# Side-chain swaps in a nanobody designed against a Terrabacteria mRNA interferase

The target was an mRNA interferase from the Terrabacteria group.

Target sequence: MRRGEIRWADLDPGRGAESNKRRPAVIVSNDGANTTAARLGRGVITVVPVTSNIDRVYPFQVLLPSATTGLAHDSKAQAEQVRSIAGERVGSLIGTVTGVQLAALDEALRLHLAL

Starting nanobody, numbered sequentially along the chain: QVQLVESGGGLVQAGGSLRLSCAASGRTFLLQVMGWFRQAPGKEREIVGAIIAVGGSTYYADSVRGRVTISRDYAQNTVYLQMNSLKPEDTAVYYCAASYVYRRGRGYLPDKYTYWGQGTQVTVSS

Co-folded model of the target and the binder:
Amino acid sequence: MRRGEIRWADLDPGRGAESNKRRPAVIVSNDGANTTAARLGRGVITVVPVTSNIDRVYPFQVLLPSATTGLAHDSKAQAEQVRSIAGERVGSLIGTVTGVQLAALDEALRLHLAL
Amino acid sequence: QVQLVESGGGLVQAGGSLRLSCAASGRTFLLQVMGWFRQAPGKEREIVGAIIAVGGSTYYADSVRGRVTISRDYAQNTVYLQMNSLKPEDTAVYYCAASYVYRRGRGYLPDKYTYWGQGTQVTVSS
């Protein structure tokens, strides 16, 4: 798995009768960390969740059209919801953001994190 | 801060074509949407079309659908409006506009755009 890949991710643990919530997510951790987590079968991967709710898209979010990303619906990456998850929670590949989309996501993260 | 500068306006005969350019500068990588508006004398400013800044999805007003194309050059930070089959009623000042916020289904409203160019005159003679 590589930075800029869109993968299914288990972002919420299930509770009792609740089903597990799988959402698309963009991998944003560096590839050194990604390679280590994949090789060891453990560790953490940093992701930006993706939602198909694109009613509003703010500067700390990036629109991800289905036609260029392999997503089922036009979606957005929510950089304000960046999070670390266990590498085991990272699932199958959906697609990869374009270079322009990844650059926009980098700037969304910088904006939100005040870097 | 984003600055928008339109160019390419002028006089053209009915049935002709014209390509407008909008050069964007400043913090352009945060823009979510760019659009083209026009204002004829005595009328309110109206949408011509808009483009999603990343991924390139487009919207066009019904009055111009099939006759215009919006495209973007990411390397030059420039948005184009290609207009074909021009009619005298297309005579207007054309404005480039941009926003940091995309609102689905609301991109036709001028008040959803924060940054505006100074406009370029397009005149279509019969």

All structures were predicted, and every binding outcome was computed from those models rather than measured.

## Step 1: Ile52Tyr and Arg104Ser

Together, Ile52Tyr in CDR2 and Arg104Ser in CDR3 were predicted to impair binding relative to the starting nanobody. Ile52 had rested against target Leu63. Arg104 had lain against Ile54 and Asp55 in a target loop, with a hydrogen bond joining its backbone to that of Asp55. The variant could not be placed reliably on the target, so its new contacts were unknown. Tyrosine may have crowded Leu63, or serine may have been too short to cover the loop, but the two effects were not separated. The starting design remained the parent sequence, meaning the best design so far and the basis for the next comparison.

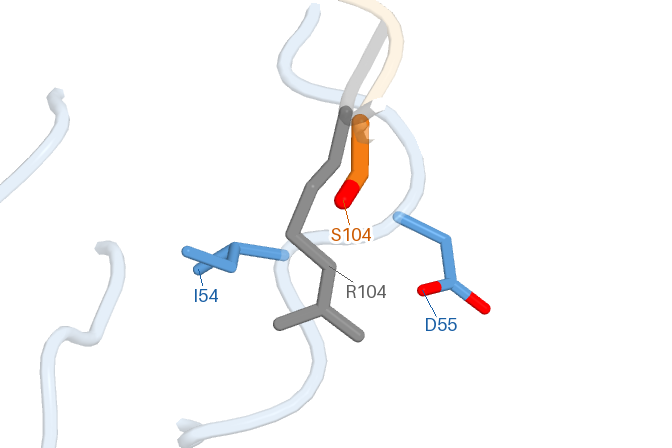
Arg104Ser is shown beside target Ile54 and Asp55, with the old side chain in gray, the new one in orange and target residues in blue. In every panel, a dashed line is a polar contact in that particular model; the description keeps to bonds found in a majority of the models.

## Step 2: Tyr100Met

The CDR3 swap Tyr100Met was predicted to improve binding. Tyr100 had leaned on target Pro59, whereas methionine only grazed the loop stretch of Val57, Tyr58 and Pro59. These lighter contacts did not explain the gain, although a slender, flexible side chain may have been easier to accommodate there than a rigid ring. Met100 was carried into the parent sequence.

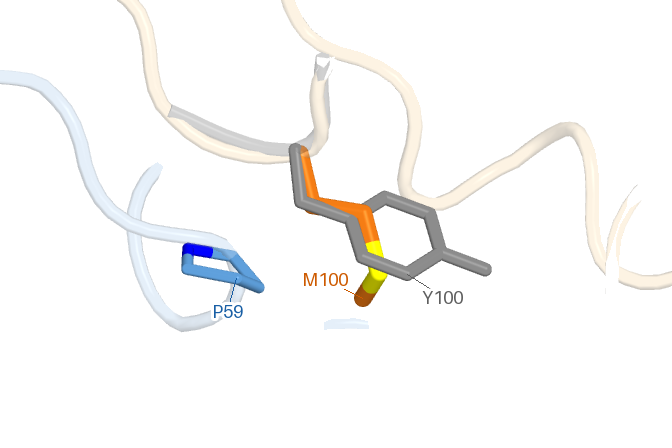
Tyr100Met is shown next to target Pro59.

## Step 3: Tyr102Asp

Replacing Tyr102 of CDR3 with aspartate was predicted to diminish binding sharply. The tyrosine had covered target Val57 and Leu63 while forming a main-chain hydrogen bond with Val57. No dependable binding geometry emerged for the variant. Aspartate has the same backbone groups, so the likelier cause was the exchange of a broad aromatic surface for a short, charged group that is costly to bury against hydrophobic residues. Tyr102 was retained.

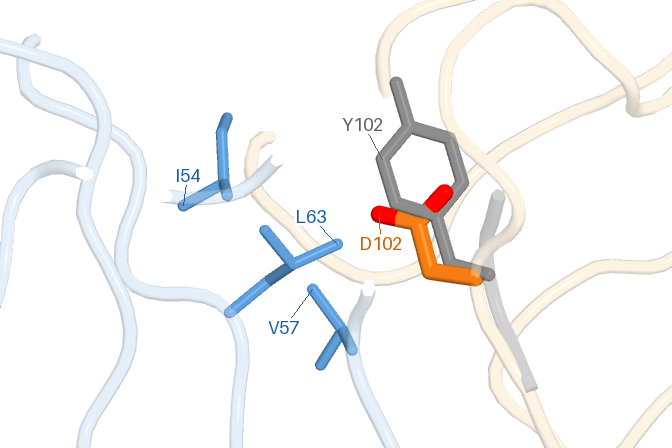
Tyr102Asp is shown with target Ile54, Val57 and Leu63, with the variant laid onto the earlier design's pose.

## Step 4: Gln32Val and Arg106Ser

The combination of Gln32Val in CDR1 and Arg106Ser in CDR3 was predicted to impair binding. Gln32 had formed hydrogen bonds to the backbone of target Tyr58 and Gln61, which a valine side chain cannot do. Arg106 had been near the similarly charged target Arg56, so serine might have relieved some repulsion. Any such relief did not rescue the variant, whose placement was uncertain. Loss of the glutamine's hydrogen bonds was a plausible cause, though it was not isolated, and both swaps were dropped.

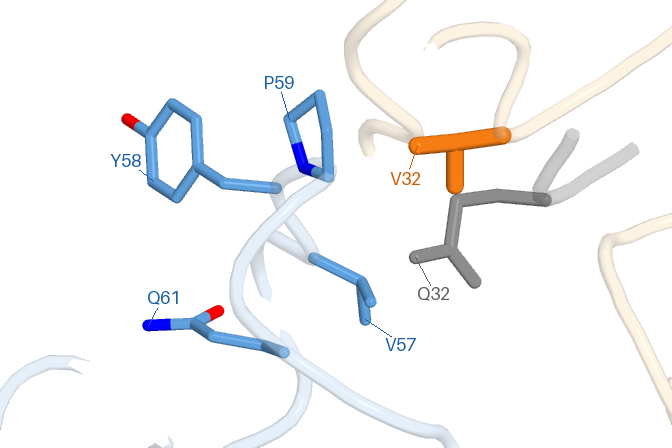
Gln32Val is shown near target Val57, Tyr58, Pro59 and Gln61.

## Step 5: Met100Val and Arg104Ile

Two CDR3 swaps, Met100Val and Arg104Ile, were predicted to diminish binding severely. In the parent sequence, Met100 had brushed target Val57, Tyr58 and Pro59, and Arg104 had met Ile54 and Asp55, bonding to the latter through the backbone. The model gave no trustworthy arrangement for the new complex. Both replacements branch close to the main chain and may have constrained CDR3, and isoleucine also removed a positive charge beside acidic Asp55. The loss could not be assigned to either swap alone, and neither was kept.

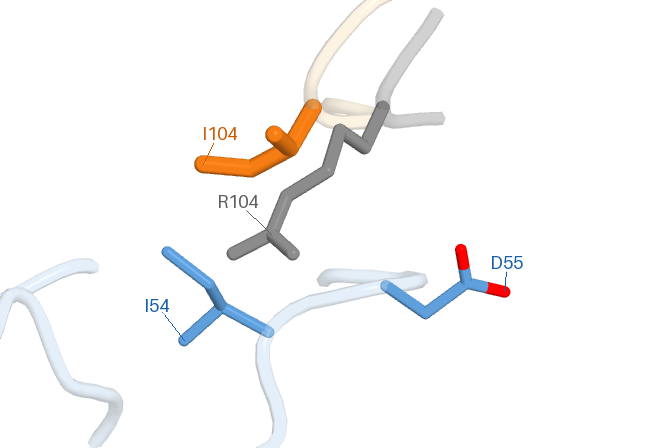
Arg104Ile is shown beside target Ile54 and Asp55.

## Step 6: Val101Thr

Val101Thr, in CDR3, was predicted to impair binding. The valine had sat against target Tyr58, whereas threonine contacted target Arg56 instead. The two side chains are almost the same shape, but threonine carries a hydroxyl in place of a methyl group. The shift suggested that a nonpolar surface was the better partner for Tyr58 and that the Arg56 contact did not compensate. Val101 stayed in the parent sequence.

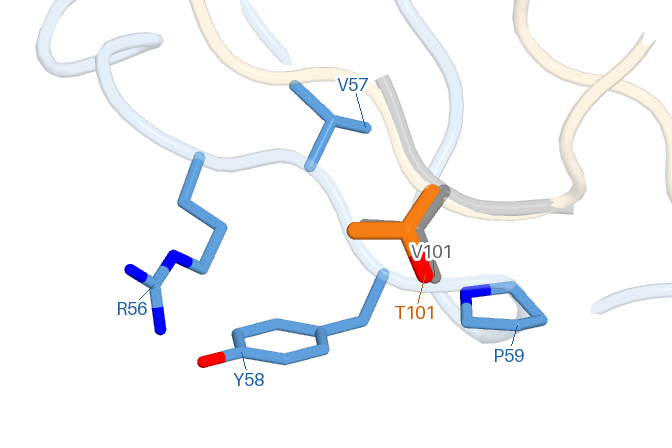
Val101Thr is shown among target Arg56, Val57, Tyr58 and Pro59.

## Step 7: Val54Ala and Gly55Ala

The neighboring CDR2 swaps Val54Ala and Gly55Ala were predicted to boost binding. Despite its smaller size, Ala54 preserved the contact that valine had made with Gln101 in a target helix. Gly55 had only skimmed target Pro65, whereas Ala55 settled against both Pro65 and Leu63. The added methyl group may have filled a small hydrophobic gap and made the loop less flexible. Because the swaps came together, neither could be credited alone, and both entered the parent sequence.

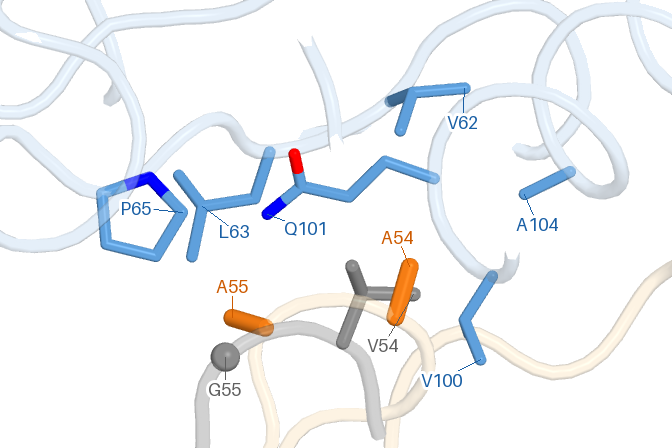
Val54Ala and Gly55Ala are shown with nearby target residues, including Leu63, Pro65 and Gln101.

## Step 8: Arg103Gly

At the CDR3 position 103, exchanging arginine for glycine was predicted to impair binding greatly. Arg103 had been close to target Arg56, an apparently unfavorable pairing of positive charges, yet removing it left the nanobody without a well-defined position on the target. That contact alone did not account for the result. Arginines can lie against each other despite their charge, as these two had in the starting design. Glycine may also have loosened the backbone between Tyr102 and Arg104, both of which had hydrogen-bonded to the target. Arg103 was kept.

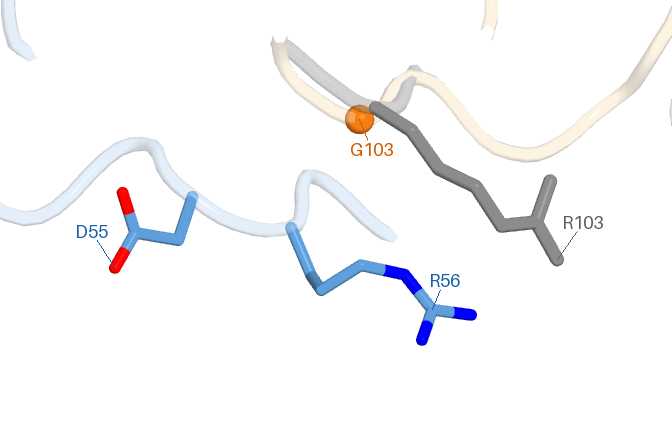
Arg103Gly is shown near target Asp55 and Arg56.

## Step 9: Leu30Phe and Val101Ile

Pairing Leu30Phe in CDR1 with Val101Ile in CDR3 was predicted to diminish binding substantially. Phe30 maintained the leucine's contact with target Leu111 and also reached Pro59. Ile101 stayed against target Tyr58, as valine had, and binder Arg103 gained a close contact with target Arg56. Nothing in these contacts explained the large loss. One or both of the bulkier side chains may have strained the fit, and the pair was discarded.

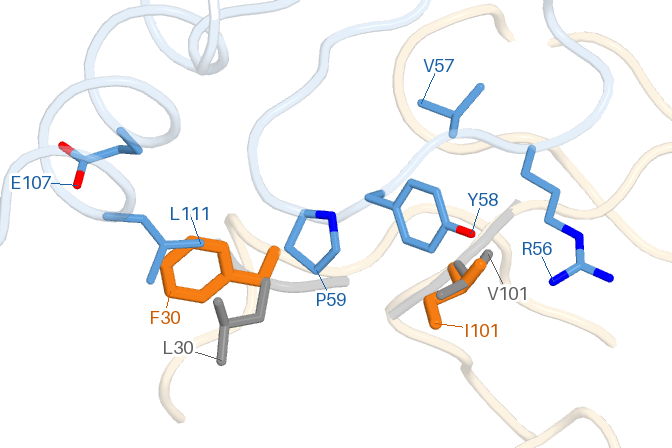
Leu30Phe and Val101Ile are shown with surrounding target residues, including Tyr58, Pro59 and Leu111.

## Step 10: Arg104Tyr

Placing tyrosine at CDR3 position 104, Arg104Tyr, was predicted to impair binding. Tyr104 preserved the contacts with target Ile54 and Asp55, including the backbone hydrogen bond, and added a contact and hydrogen bond with target Asp74. Binder Arg103 also formed a salt bridge with Asp55 and came to rest on Arg56. In CDR1, however, Phe29 lost its contact with target Glu107, and Gln32 lost its contact with target Val57. The local gains may have been outweighed by these losses or by the missing charge at position 104. The parent sequence was left unchanged.

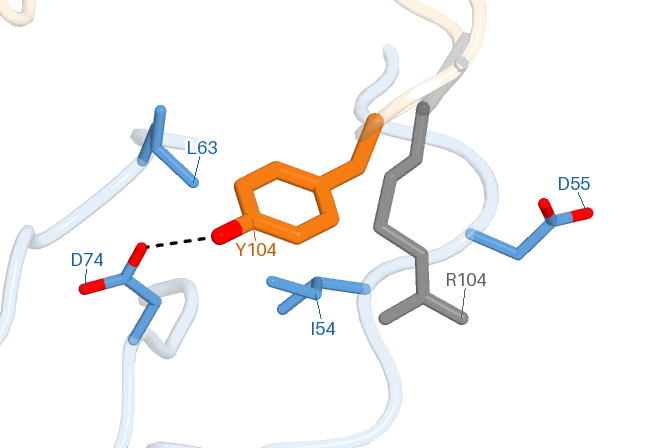
Arg104Tyr is shown with target Ile54, Asp55, Leu63 and Asp74.

## Step 11: Gln32Arg

The single CDR1 swap Gln32Arg was predicted to diminish binding drastically. Gln32 had nestled against target Val57 and Tyr58 while hydrogen-bonding to the backbone of Tyr58 and Gln61. With arginine, the orientation of the nanobody became uncertain. Arginine can donate hydrogen bonds, but it is longer, charged and unable to accept them through its side chain. The site therefore appeared to depend on the particular reach and neutral amide of glutamine, which was retained.

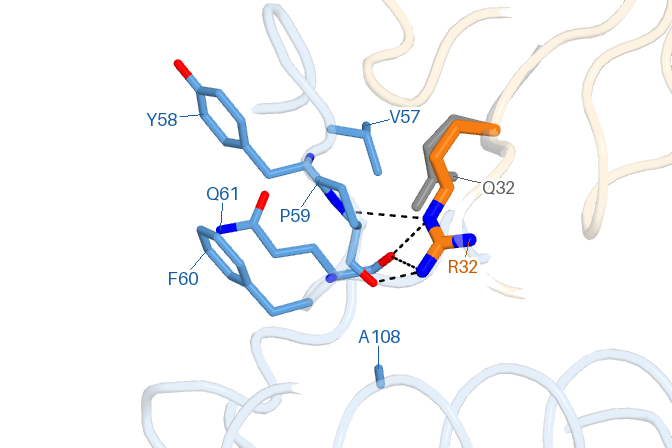
Gln32Arg is shown with nearby target residues, including Val57, Tyr58 and Gln61.

## Step 12: Gln32Tyr and Met100Trp

Introducing Gln32Tyr in CDR1 and Met100Trp in CDR3 was predicted to impair binding severely. Both original residues had faced the same target loop, Gln32 bonding to the backbone of Tyr58 and Gln61, and Met100 lightly touching Val57, Tyr58 and Pro59. The variant yielded no reliable model of the complex. Two large rings may have overfilled this region, and the glutamine amide was again missing. Their separate effects were unresolved, and neither swap was adopted.

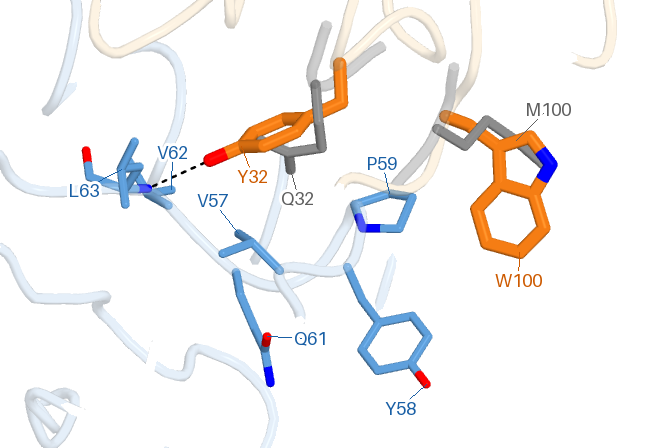
Gln32Tyr and Met100Trp are shown alongside target residues including Val57, Tyr58, Pro59 and Gln61.

## Step 13: Arg104Leu

On its own, the CDR3 swap Arg104Leu was predicted to diminish binding greatly. Leucine touched the same target residues as arginine, Ile54 and Asp55, and kept the backbone hydrogen bond to Asp55, so the contacts did not reveal the cause. However, every variant with an uncharged residue here, whether serine, isoleucine, tyrosine or leucine, had fared worse than its parent sequence. This suggested that a positive charge near Asp55 mattered, with the single swaps to tyrosine and leucine giving the cleanest evidence. Arg104 remained.

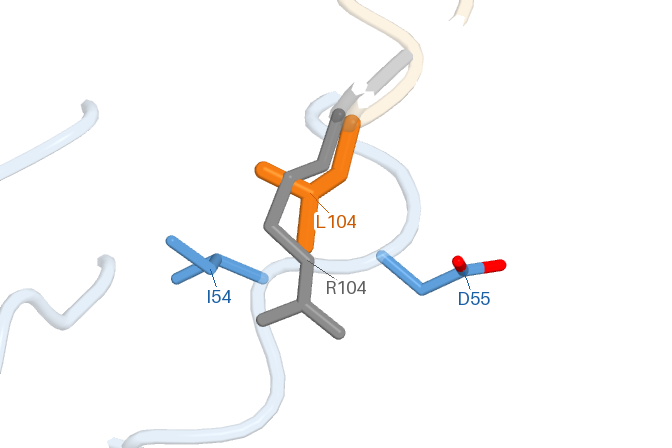
Arg104Leu is shown beside target Ile54 and Asp55.

## Step 14: Phe29Leu

In CDR1, Phe29Leu was predicted to improve binding. Phenylalanine had contacted Glu107 in a target helix, and leucine reached both Glu107 and Ala103, one turn away. Elsewhere in the binder, Arg27 gained a salt bridge with Glu107, Leu30 came against the same glutamate, and Met100 made firmer contact with target Pro59. The smaller side chain may have allowed CDR1 to seat more closely along the helix. Leu29 joined the parent sequence.

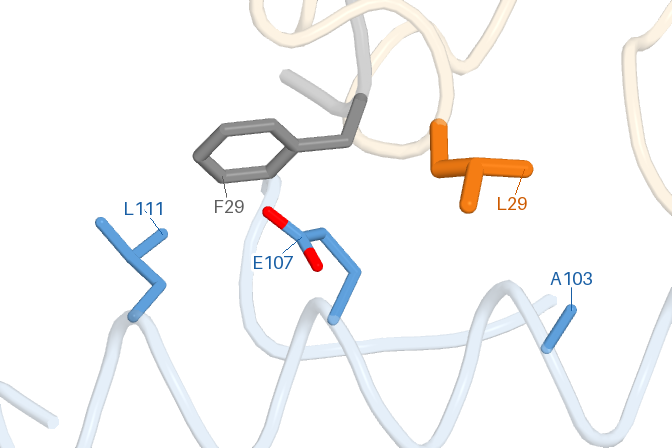
Phe29Leu is shown with target Ala103, Glu107 and Leu111.

## Step 15: Asp111Glu

The CDR3 swap Asp111Glu was predicted to leave binding essentially unchanged. Neither side chain made a persistent contact with the target. The result was consistent with a conservative change that preserved the charge away from the interface, and Asp111 was kept.

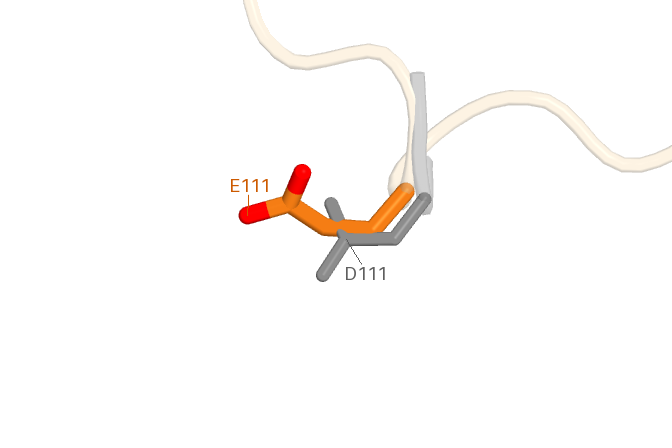
Asp111Glu is shown with no target residue close enough to be drawn.

## The resulting design

The best design was the one obtained in step 14, carrying Phe29Leu, Val54Ala, Gly55Ala and Tyr100Met. It was predicted to improve binding greatly over the starting nanobody, and its interface was modelled with confidence.

Final sequence: QVQLVESGGGLVQAGGSLRLSCAASGRTLLLQVMGWFRQAPGKEREIVGAIIAAAGSTYYADSVRGRVTISRDYAQNTVYLQMNSLKPEDTAVYYCAASMVYRRGRGYLPDKYTYWGQGTQVTVSS

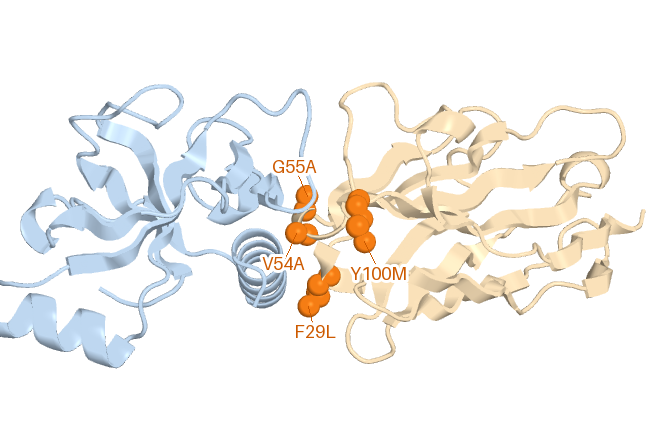
The whole final complex is shown with the target in pale blue, the binder in pale orange and the side chains that differ from the start as orange spheres.

## What the predictions favored

The predictions favored a binder that gripped the target stretch from Ile54 to Gln61 largely through its backbone. Binder Gln32 supplied a neutral amide for the main chain of Tyr58 and Gln61, while binder Tyr102 and Arg104 paired their backbones with Val57 and Asp55. The preferred side chains there were an aromatic ring at position 102, a small nonpolar valine at 101 against Tyr58, a flexible methionine at 100 against Pro59, and arginines at 103 and 104. Arg104 formed a salt bridge with Asp55 in the final model, supporting a role for its charge.

Around this core, modest hydrophobic residues were favored. Binder Leu29 and Leu30 covered Ala103, Glu107 and Leu111 of the target helix, with binder Arg27 balancing the charge of Glu107. Alanines at binder positions 54 and 55 suited target Gln101, Leu63 and Pro65. Framework Tyr74 contacted target Val100 but was never varied.

The predictions argued against replacing Gln32, putting aspartate at 102 or threonine at 101, removing the side chain at 103, making 104 uncharged, or enlarging 30 and 101 together. Additional contacts did not by themselves signal a better design, and an apparent charge repulsion was not sufficient reason to remove a side chain.